# Tuning a nanobody against phosphoglucosamine mutase

The target, phosphoglucosamine mutase from Thermosulfurimonas dismutans (possibly a single domain of it): MSVPQVLKNVKVKVKKPLDEIEGLSEKVRSIKEMLGDKGRILVRPSGTEPKYRVMVEGEDRGFIEELAEEVADFIKQRLC

The starting binder, a nanobody of 125 residues: QVQLVETGGGLVQAGGSLRLSCAASGRDTNITTMAWFRQAPGTEREFVALIGLRGYTKYADSVKGRFVISRDNDKNMAYLQMNSLKSEDTAIYYCGARSLTNVKPSRGSLFAGYWGQGTQVTVSS

The predicted pose of the binder on its target:
Amino acid sequence: MSVPQVLKNVKVKVKKPLDEIEGLSEKVRSIKEMLGDKGRILVRPSGTEPKYRVMVEGEDRGFIEELAEEVADFIKQRLC
Amino acid sequence: QVQLVETGGGLVQAGGSLRLSCAASGRDTNITTMAWFRQAPGTEREFVALIGLRGYTKYADSVKGRFVISRDNDKNMAYLQMNSLKSEDTAIYYCGARSLTNVKPSRGSLFAGYWGQGTQVTVSS
Repeated sequence: MSVPQVLKNVKVKVKKPLDEIEGLSEKVRSIKEMLGDKGRILVRPSGTEPKYRVMVEGEDRGFIEELAEEVADFIKQRLC
Repeated sequence: QVQLVETGGGLVQAGGSLRLSCAASGRDTNITTMAWFRQAPGTEREFVALIGLRGYTKYADSVKGRFVISRDNDKNMAYLQMNSLKSEDTAIYYCGARSLTNVKPSRGSLFAGYWGQGTQVTVSS
């Protein structure tokens, strides 16, 4: 059975390698921990555009939407 | 920084109700998710309920149908209405919050970067 998935495209002013976005790895780790074995999160830069893709997958659509929006806002606060 | 203060705890008979309040104050008001956790003596802190900035709610199975979480974003308040209380609900109840500026838990919790001091709820038979 497939599980719900949420995708967010996050436009930014300045694109950085993921490991240079202050606190992002810790934020992603905290999200992975909340999702447990039944979900996952991926954050990727989008090609050459100043944009990131945030994917959250899990059993509860409302919850993963909240988590995806939290990560999206986290990125915007640092790169916009 | 955010300060969280819980109120509304106390002693109540089984089957009764209590309403807990959590007030968030301070410089950083970029609070996203607020939650309630509880801890009985000799146990680890247990998830009770959470509420997202846009109104999404989630409950632990043990309280589902009995507890209702709500929030007032204008006042930075979260509430936990606890109905049909059981002796098993006896614990210190902690309010927790996540923010856009806090990347690490301040205590051994996986959920929140800010925690209150807790309020005791005791359910007697």

The site is mostly helical. It combines the target's hydrophobic M34, F63 and F74 with an acidic stretch formed by E66, E69, E70 and D73. At the start, the binder's CDR2 loop lies against target residues between D60 and E69, while CDR3 reaches target M34, E70, F74 and their neighbors. Numbering runs sequentially along each chain and follows no antibody scheme.

All structures here, and all verdicts on binding, are computed rather than measured. Each round mutates the best design so far, called the parent, and is compared with it.

## Round 1: G52R

Is the G52R variant worth pursuing for binding?

Result: No, it is predicted to bind worse. Binder G52, in CDR2, only grazes target E66. Arginine might seem a natural partner for that acid, but the variant has no reliable modelled pose, so contacts cannot explain the loss.

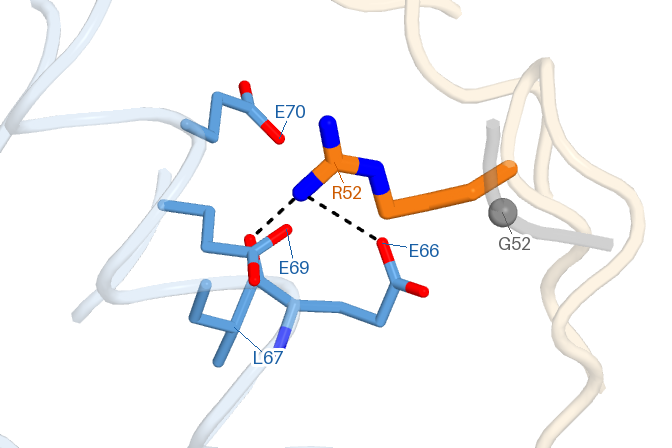
G52R, with the old residue in gray, the new side chain in orange and target E66, L67, E69 and E70 in blue. Throughout, dashed lines are the polar contacts of just the one model drawn; the text follows the consensus of the predictions, so the two can differ.

## Round 2: R54D

True or false: with R54D, the binder no longer binds as well as the parent?

Result: True, it is predicted to bind less well. Binder R54, in CDR2, forms a salt bridge with target E69. The variant's placement is uncertain, but aspartate plausibly turns that attraction into repulsion.

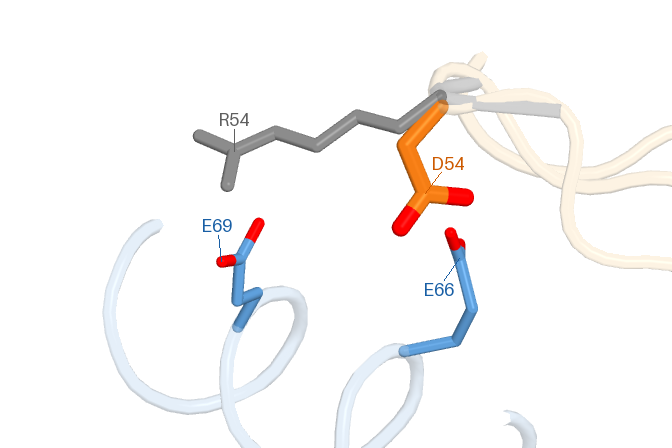
R54D laid onto the parent's pose, with target E66 and E69.

## Round 3: S99Q

Suppose you are deciding whether to order S99Q. Does it bind better or worse than the parent?

Result: Neither; predicted binding is about the same, and the parent stays. In CDR3, serine brushes target K27, and glutamine brushes K27 and E70. Nearby contacts shift, with binder L100 trading a backbone hydrogen bond to target R78 for one to K27, but the shifts bring no clear benefit.

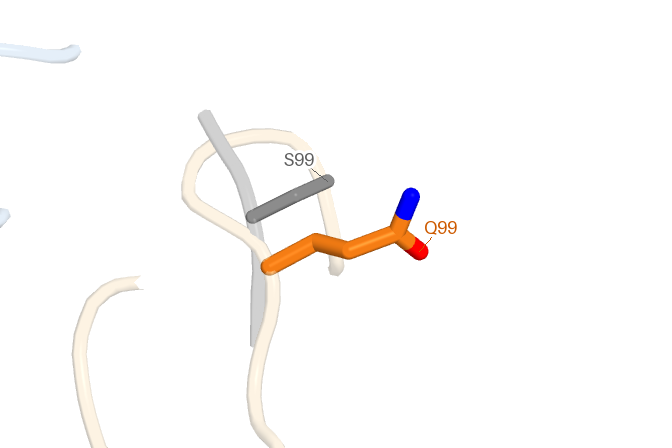
S99Q, with no target residue near enough to be drawn.

## Round 4: R98K

A basic question: what does R98K do to affinity for the target?

Result: It reduces predicted affinity. Binder R98, in CDR3, hydrogen bonds to target S30, rests against M34 and E70, and forms a salt bridge with E70, despite the positive K27 nearby. The lysine variant cannot be placed reliably. Since the charge is preserved, arginine's reach and broad hydrogen-bonding tip probably matter.

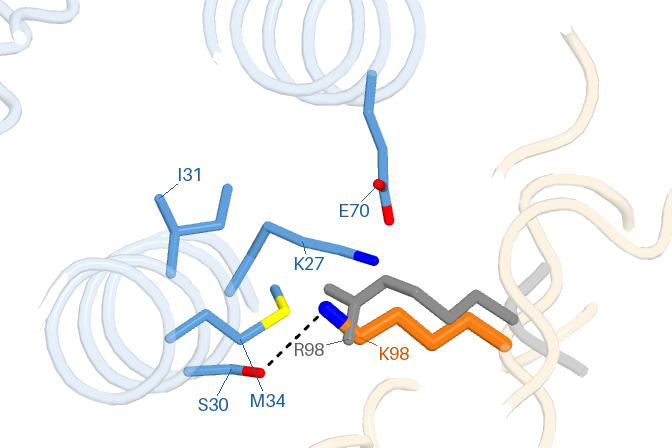
R98K among target K27, S30, I31, M34 and E70.

## Round 5: G52V

Does G52V improve complementarity at the interface?

Result: No, modelled binding worsens. Valine adds hydrophobic bulk where glycine hardly meets target E66, and no dependable pose emerges. Its branching right beside the backbone may fit CDR2 poorly, though there are no contacts to confirm this.

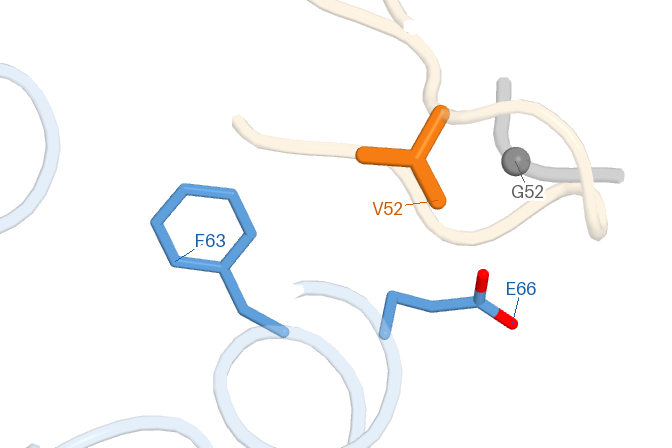
G52V beside target F63 and E66.

## Round 6: G52L

Is G52L worth pursuing for binding?

Result: Yes, it is predicted to bind better and becomes the parent. Leucine settles against target F63 and E66, apparently filling space that glycine leaves empty. It branches farther from the backbone than valine and lacks arginine's charge, which may explain their different outcomes. Elsewhere, binder T32 gains a hydrogen bond to target E70 and binder R54 a backbone hydrogen bond to target E66, while some other contacts lapse.

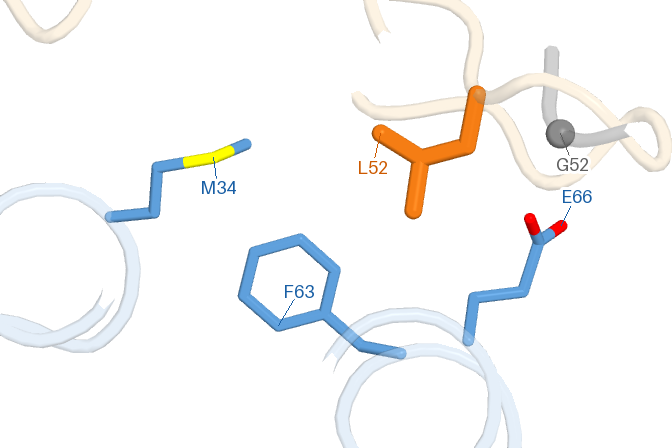
G52L with target M34, F63 and E66.

## Round 7: R54T

True or false: R54T leaves the binder with a weaker hold than the parent's?

Result: True, predicted binding is far weaker. In this parent, binder R54 lies along target E66 and E69 and has a backbone hydrogen bond to E66. The variant finds no trustworthy pose. Threonine introduces no negative charge, so simply losing a long, positive side chain beside these acids seems costly.

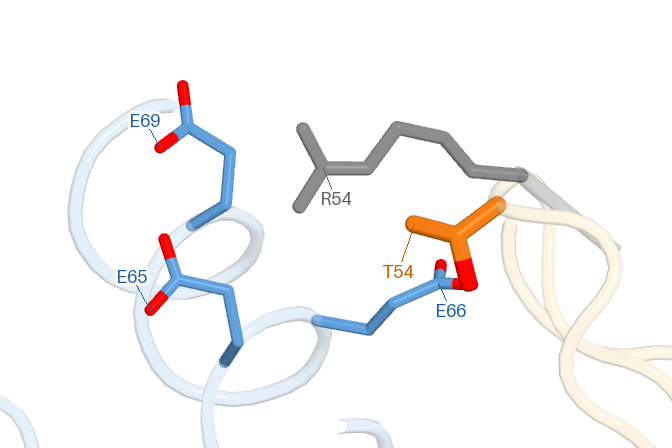
R54T laid onto the parent's pose, with target E65, E66 and E69.

## Round 8: N102D

If you order N102D, should you expect better or worse binding than the parent's?

Result: Better; computed binding improves, and N102D is carried forward. Neither asparagine nor aspartate at this CDR3 position keeps a lasting contact with the target. The benefit may be indirect, since binder R54 gains a salt bridge with target D73 and binder Y56 regains its packing against target E66.

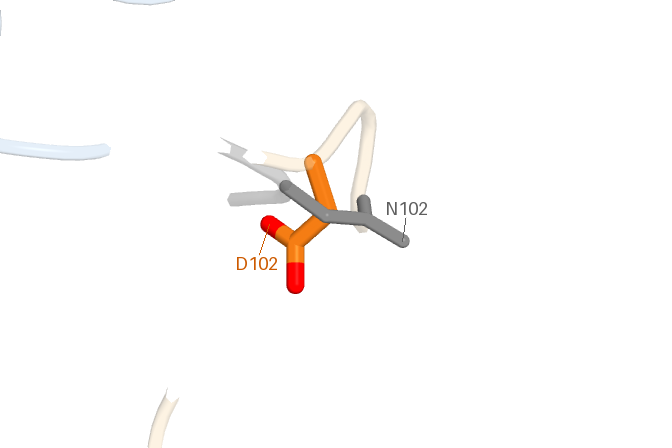
N102D, with no target residue close enough to show.

## Round 9: L53D

What does L53D do to affinity?

Result: It lowers predicted affinity. Binder L53, in CDR2, only skims target E66, but aspartate puts a negative charge close to that acid. Repulsion is the likely cost, which suggests that even a lightly engaged position has to suit the local charge.

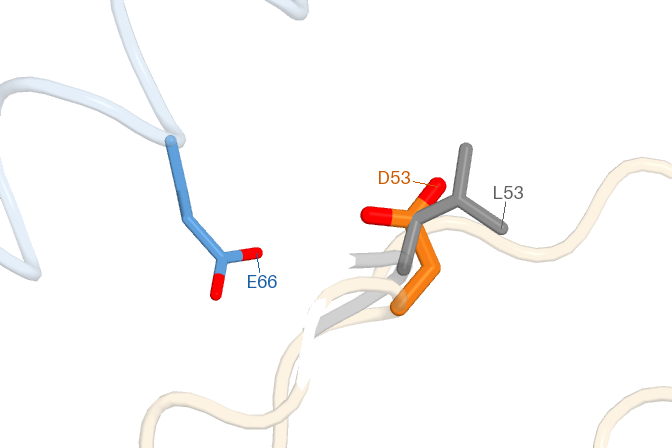
L53D next to target E66.

## Round 10: L52N/S109H/L110F

Does L52N/S109H/L110F improve the fit to the target?

Result: No, modelled binding worsens greatly. In the parent, binder L52 presses on target F63 and E66. In CDR3, binder L110 meets target M34, while binder S109 has no stable contact. The variant's pose is unresolved. Putting polar asparagine beside target F63 is a plausible cause, but the three mutations cannot be separated.

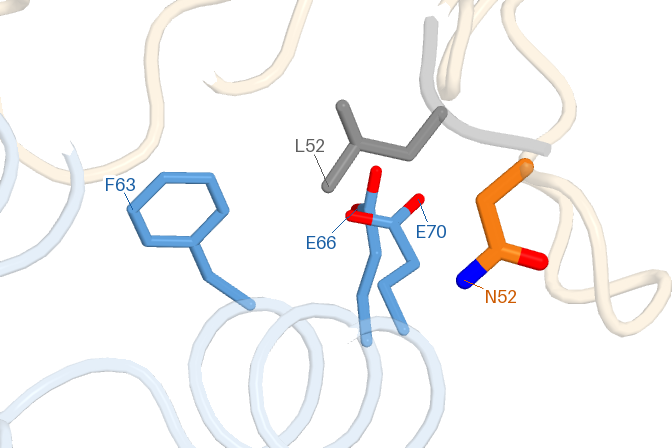
L52N with target F63, E66 and E70.

## Round 11: Y56T/T101D/S106N

Is Y56T/T101D/S106N worth taking further?

Result: No, it is predicted to bind far worse. Binder Y56, in CDR2, spans target D60, G62, F63 and E66 and hydrogen bonds to D60. Threonine still touches G62 and F63 and adds a hydrogen bond to E66, but loses D60.

In CDR3, binder D101 hydrogen bonds to target Q77, which the original threonine only grazes, and position 106 stays out of steady contact. Binder R54 also loses its salt bridge with target D73. Removing the aromatic ring may contribute, though this round does not isolate it.

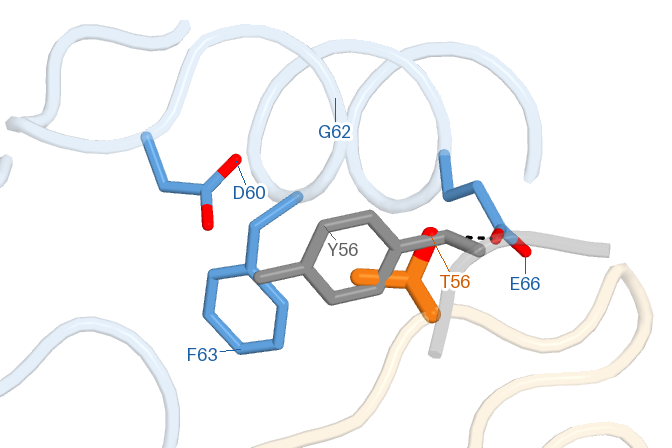
Y56T with target D60, G62, F63 and E66.

## Round 12: L110R

True or false: with L110R, the binder no longer matches the parent's binding strength?

Result: False; it is predicted to bind better and becomes the parent. Leucine rests on target M34, whereas arginine lies against neighboring E33. A long, positive side chain plausibly suits this acidic edge of the site, although no salt bridge appears.

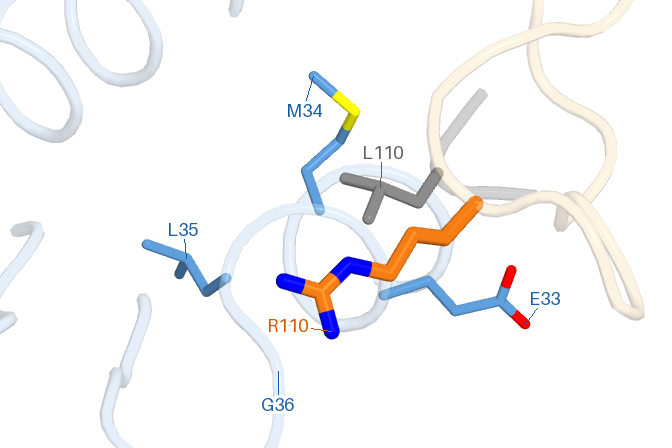
L110R beside target E33, M34, L35 and G36.

## Round 13: L100S

You are weighing an order for L100S. Does it bind better or worse than the parent?

Result: Worse; predicted binding drops sharply. Binder L100, in CDR3, nestles against target E70, D73 and F74 and makes a backbone hydrogen bond to K27. Serine keeps only glancing contact with K27 and F74. It is probably too small and polar to cover the surface around that aromatic ring.

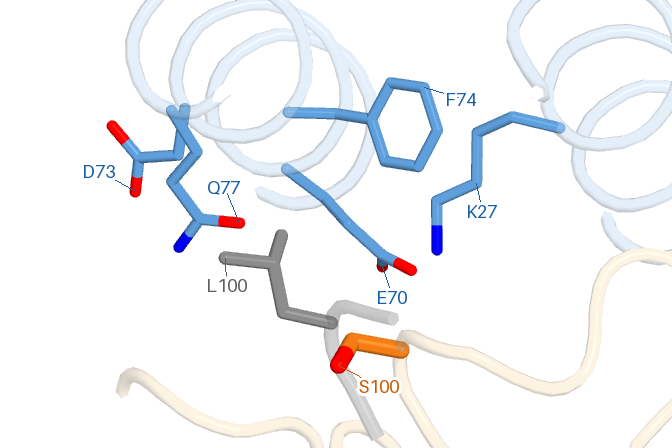
L100S among target K27, E70, D73, F74 and Q77.

## Round 14: L52P/R54W/S106D

Put simply, what does L52P/R54W/S106D do to affinity?

Result: It greatly reduces computed affinity. In the current parent, binder L52 contacts target F63 and E66, binder R54 forms a salt bridge with target E69, and binder S106 has a backbone hydrogen bond to target E33. No reliable pose is found for the variant. Proline could distort CDR2, tryptophan removes a positive charge, and aspartate could repel E33, but their shares of the loss are unknown.

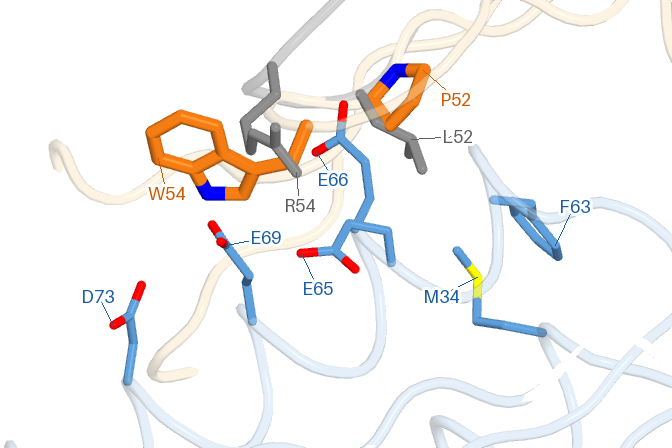
R54W and L52P laid onto the parent's pose, with target M34, F63, E65, E66, E69 and D73.

## Round 15: L53R/R54K/F111Y

Does L53R/R54K/F111Y make the two surfaces more complementary?

Result: Yes, predicted binding improves, and all three mutations enter the parent. Binder R53 keeps its position's backbone hydrogen bond to target E66 and adds a salt bridge with D73. Binder K54 preserves the backbone hydrogen bond to target E66 and the salt bridge with E69. In CDR3, binder Y111 sits on target M34, as phenylalanine does. The added charge pair is an appealing explanation, but none of these mutations is tested alone.

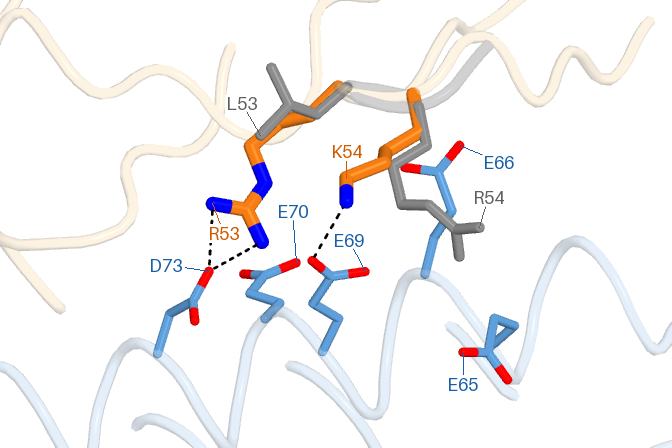
R54K and L53R with target E65, E66, E69, E70 and D73.

## Round 16: T33V

Is T33V worth pursuing for binding?

Result: No, it is expected to bind far worse. In CDR1, valine turns threonine's faint touch on target M34 into real packing, but the surrounding network changes. Binder R53 switches its salt bridge from target D73 to E70, binder G55 loses a backbone hydrogen bond to target E66, and binder R98 gains bonds to target S30 and E33. The interface may be shifting, though this mix of gains and losses does not clearly explain so large a drop.

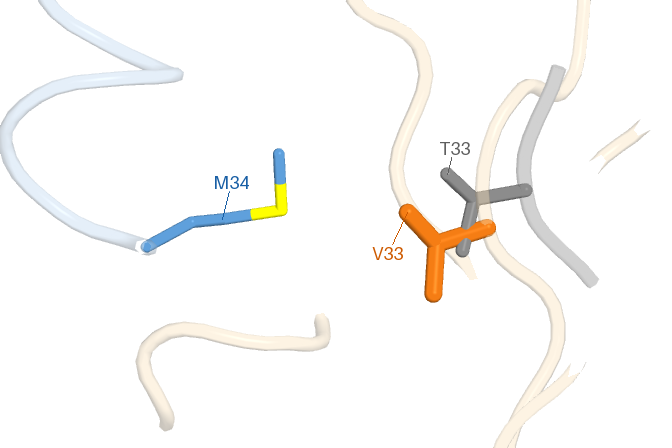
T33V beside target M34.

## Round 17: Y56S

True or false: with Y56S, binding falls short of the parent's?

Result: True, the variant is predicted to bind less well. Serine hydrogen bonds to target E66 and the backbone of G62, and still touches F63, as binder K58 now does too. However, it gives up tyrosine's hydrogen bond to target D60 and its packing against D60 and G62. The new polar contacts apparently cannot replace the ring's reach and breadth.

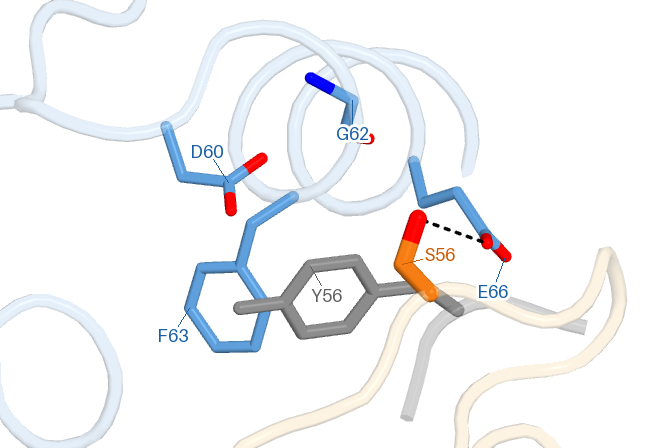
Y56S with target D60, G62, F63 and E66.

## What this target wants from a binder

The best design is the one from round 15: QVQLVETGGGLVQAGGSLRLSCAASGRDTNITTMAWFRQAPGTEREFVALILRKGYTKYADSVKGRFVISRDNDKNMAYLQMNSLKSEDTAIYYCGARSLTDVKPSRGSRYAGYWGQGTQVTVSS

It carries G52L/L53R/R54K/N102D/L110R/F111Y and is predicted to bind far better than the starting nanobody, with a confidently modelled interface.

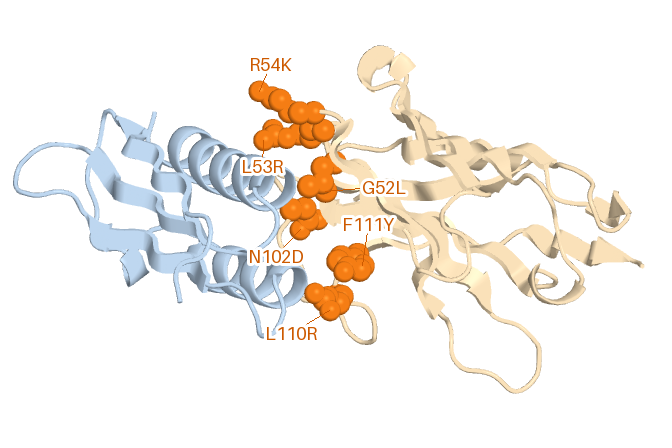
The whole final complex, with the target in pale blue, the binder in pale orange and the side chains that differ from the start as orange spheres.

The predictions favor long, positive side chains facing the target's acids. Binder R53, K54 and R98 pair with target D73, E69 and E70, respectively, and binder R110 lies against target E33. Position 54 accepts lysine, at least alongside L53R and F111Y, whereas position 98 prefers arginine. Placement matters too, since arginine at binder position 52 is disfavored.

They also favor well-fitted cover for the hydrophobic patches: binder L52 and Y56 on target F63, binder L100 and V103 on target F74, and an aromatic residue at binder position 111 on target M34. Leucine is the best residue tried at 52, and tyrosine at 56 also reaches target D60. Aspartate at binder position 102 helps without a steady contact of its own.

On the binder, the predictions argue against aspartate at 53 or 54, threonine at 54, valine at 33 or 52, and small polar replacements for Y56 or L100. An extra contact is not enough on its own, so each mutation has to be weighed against what it removes or rearranges.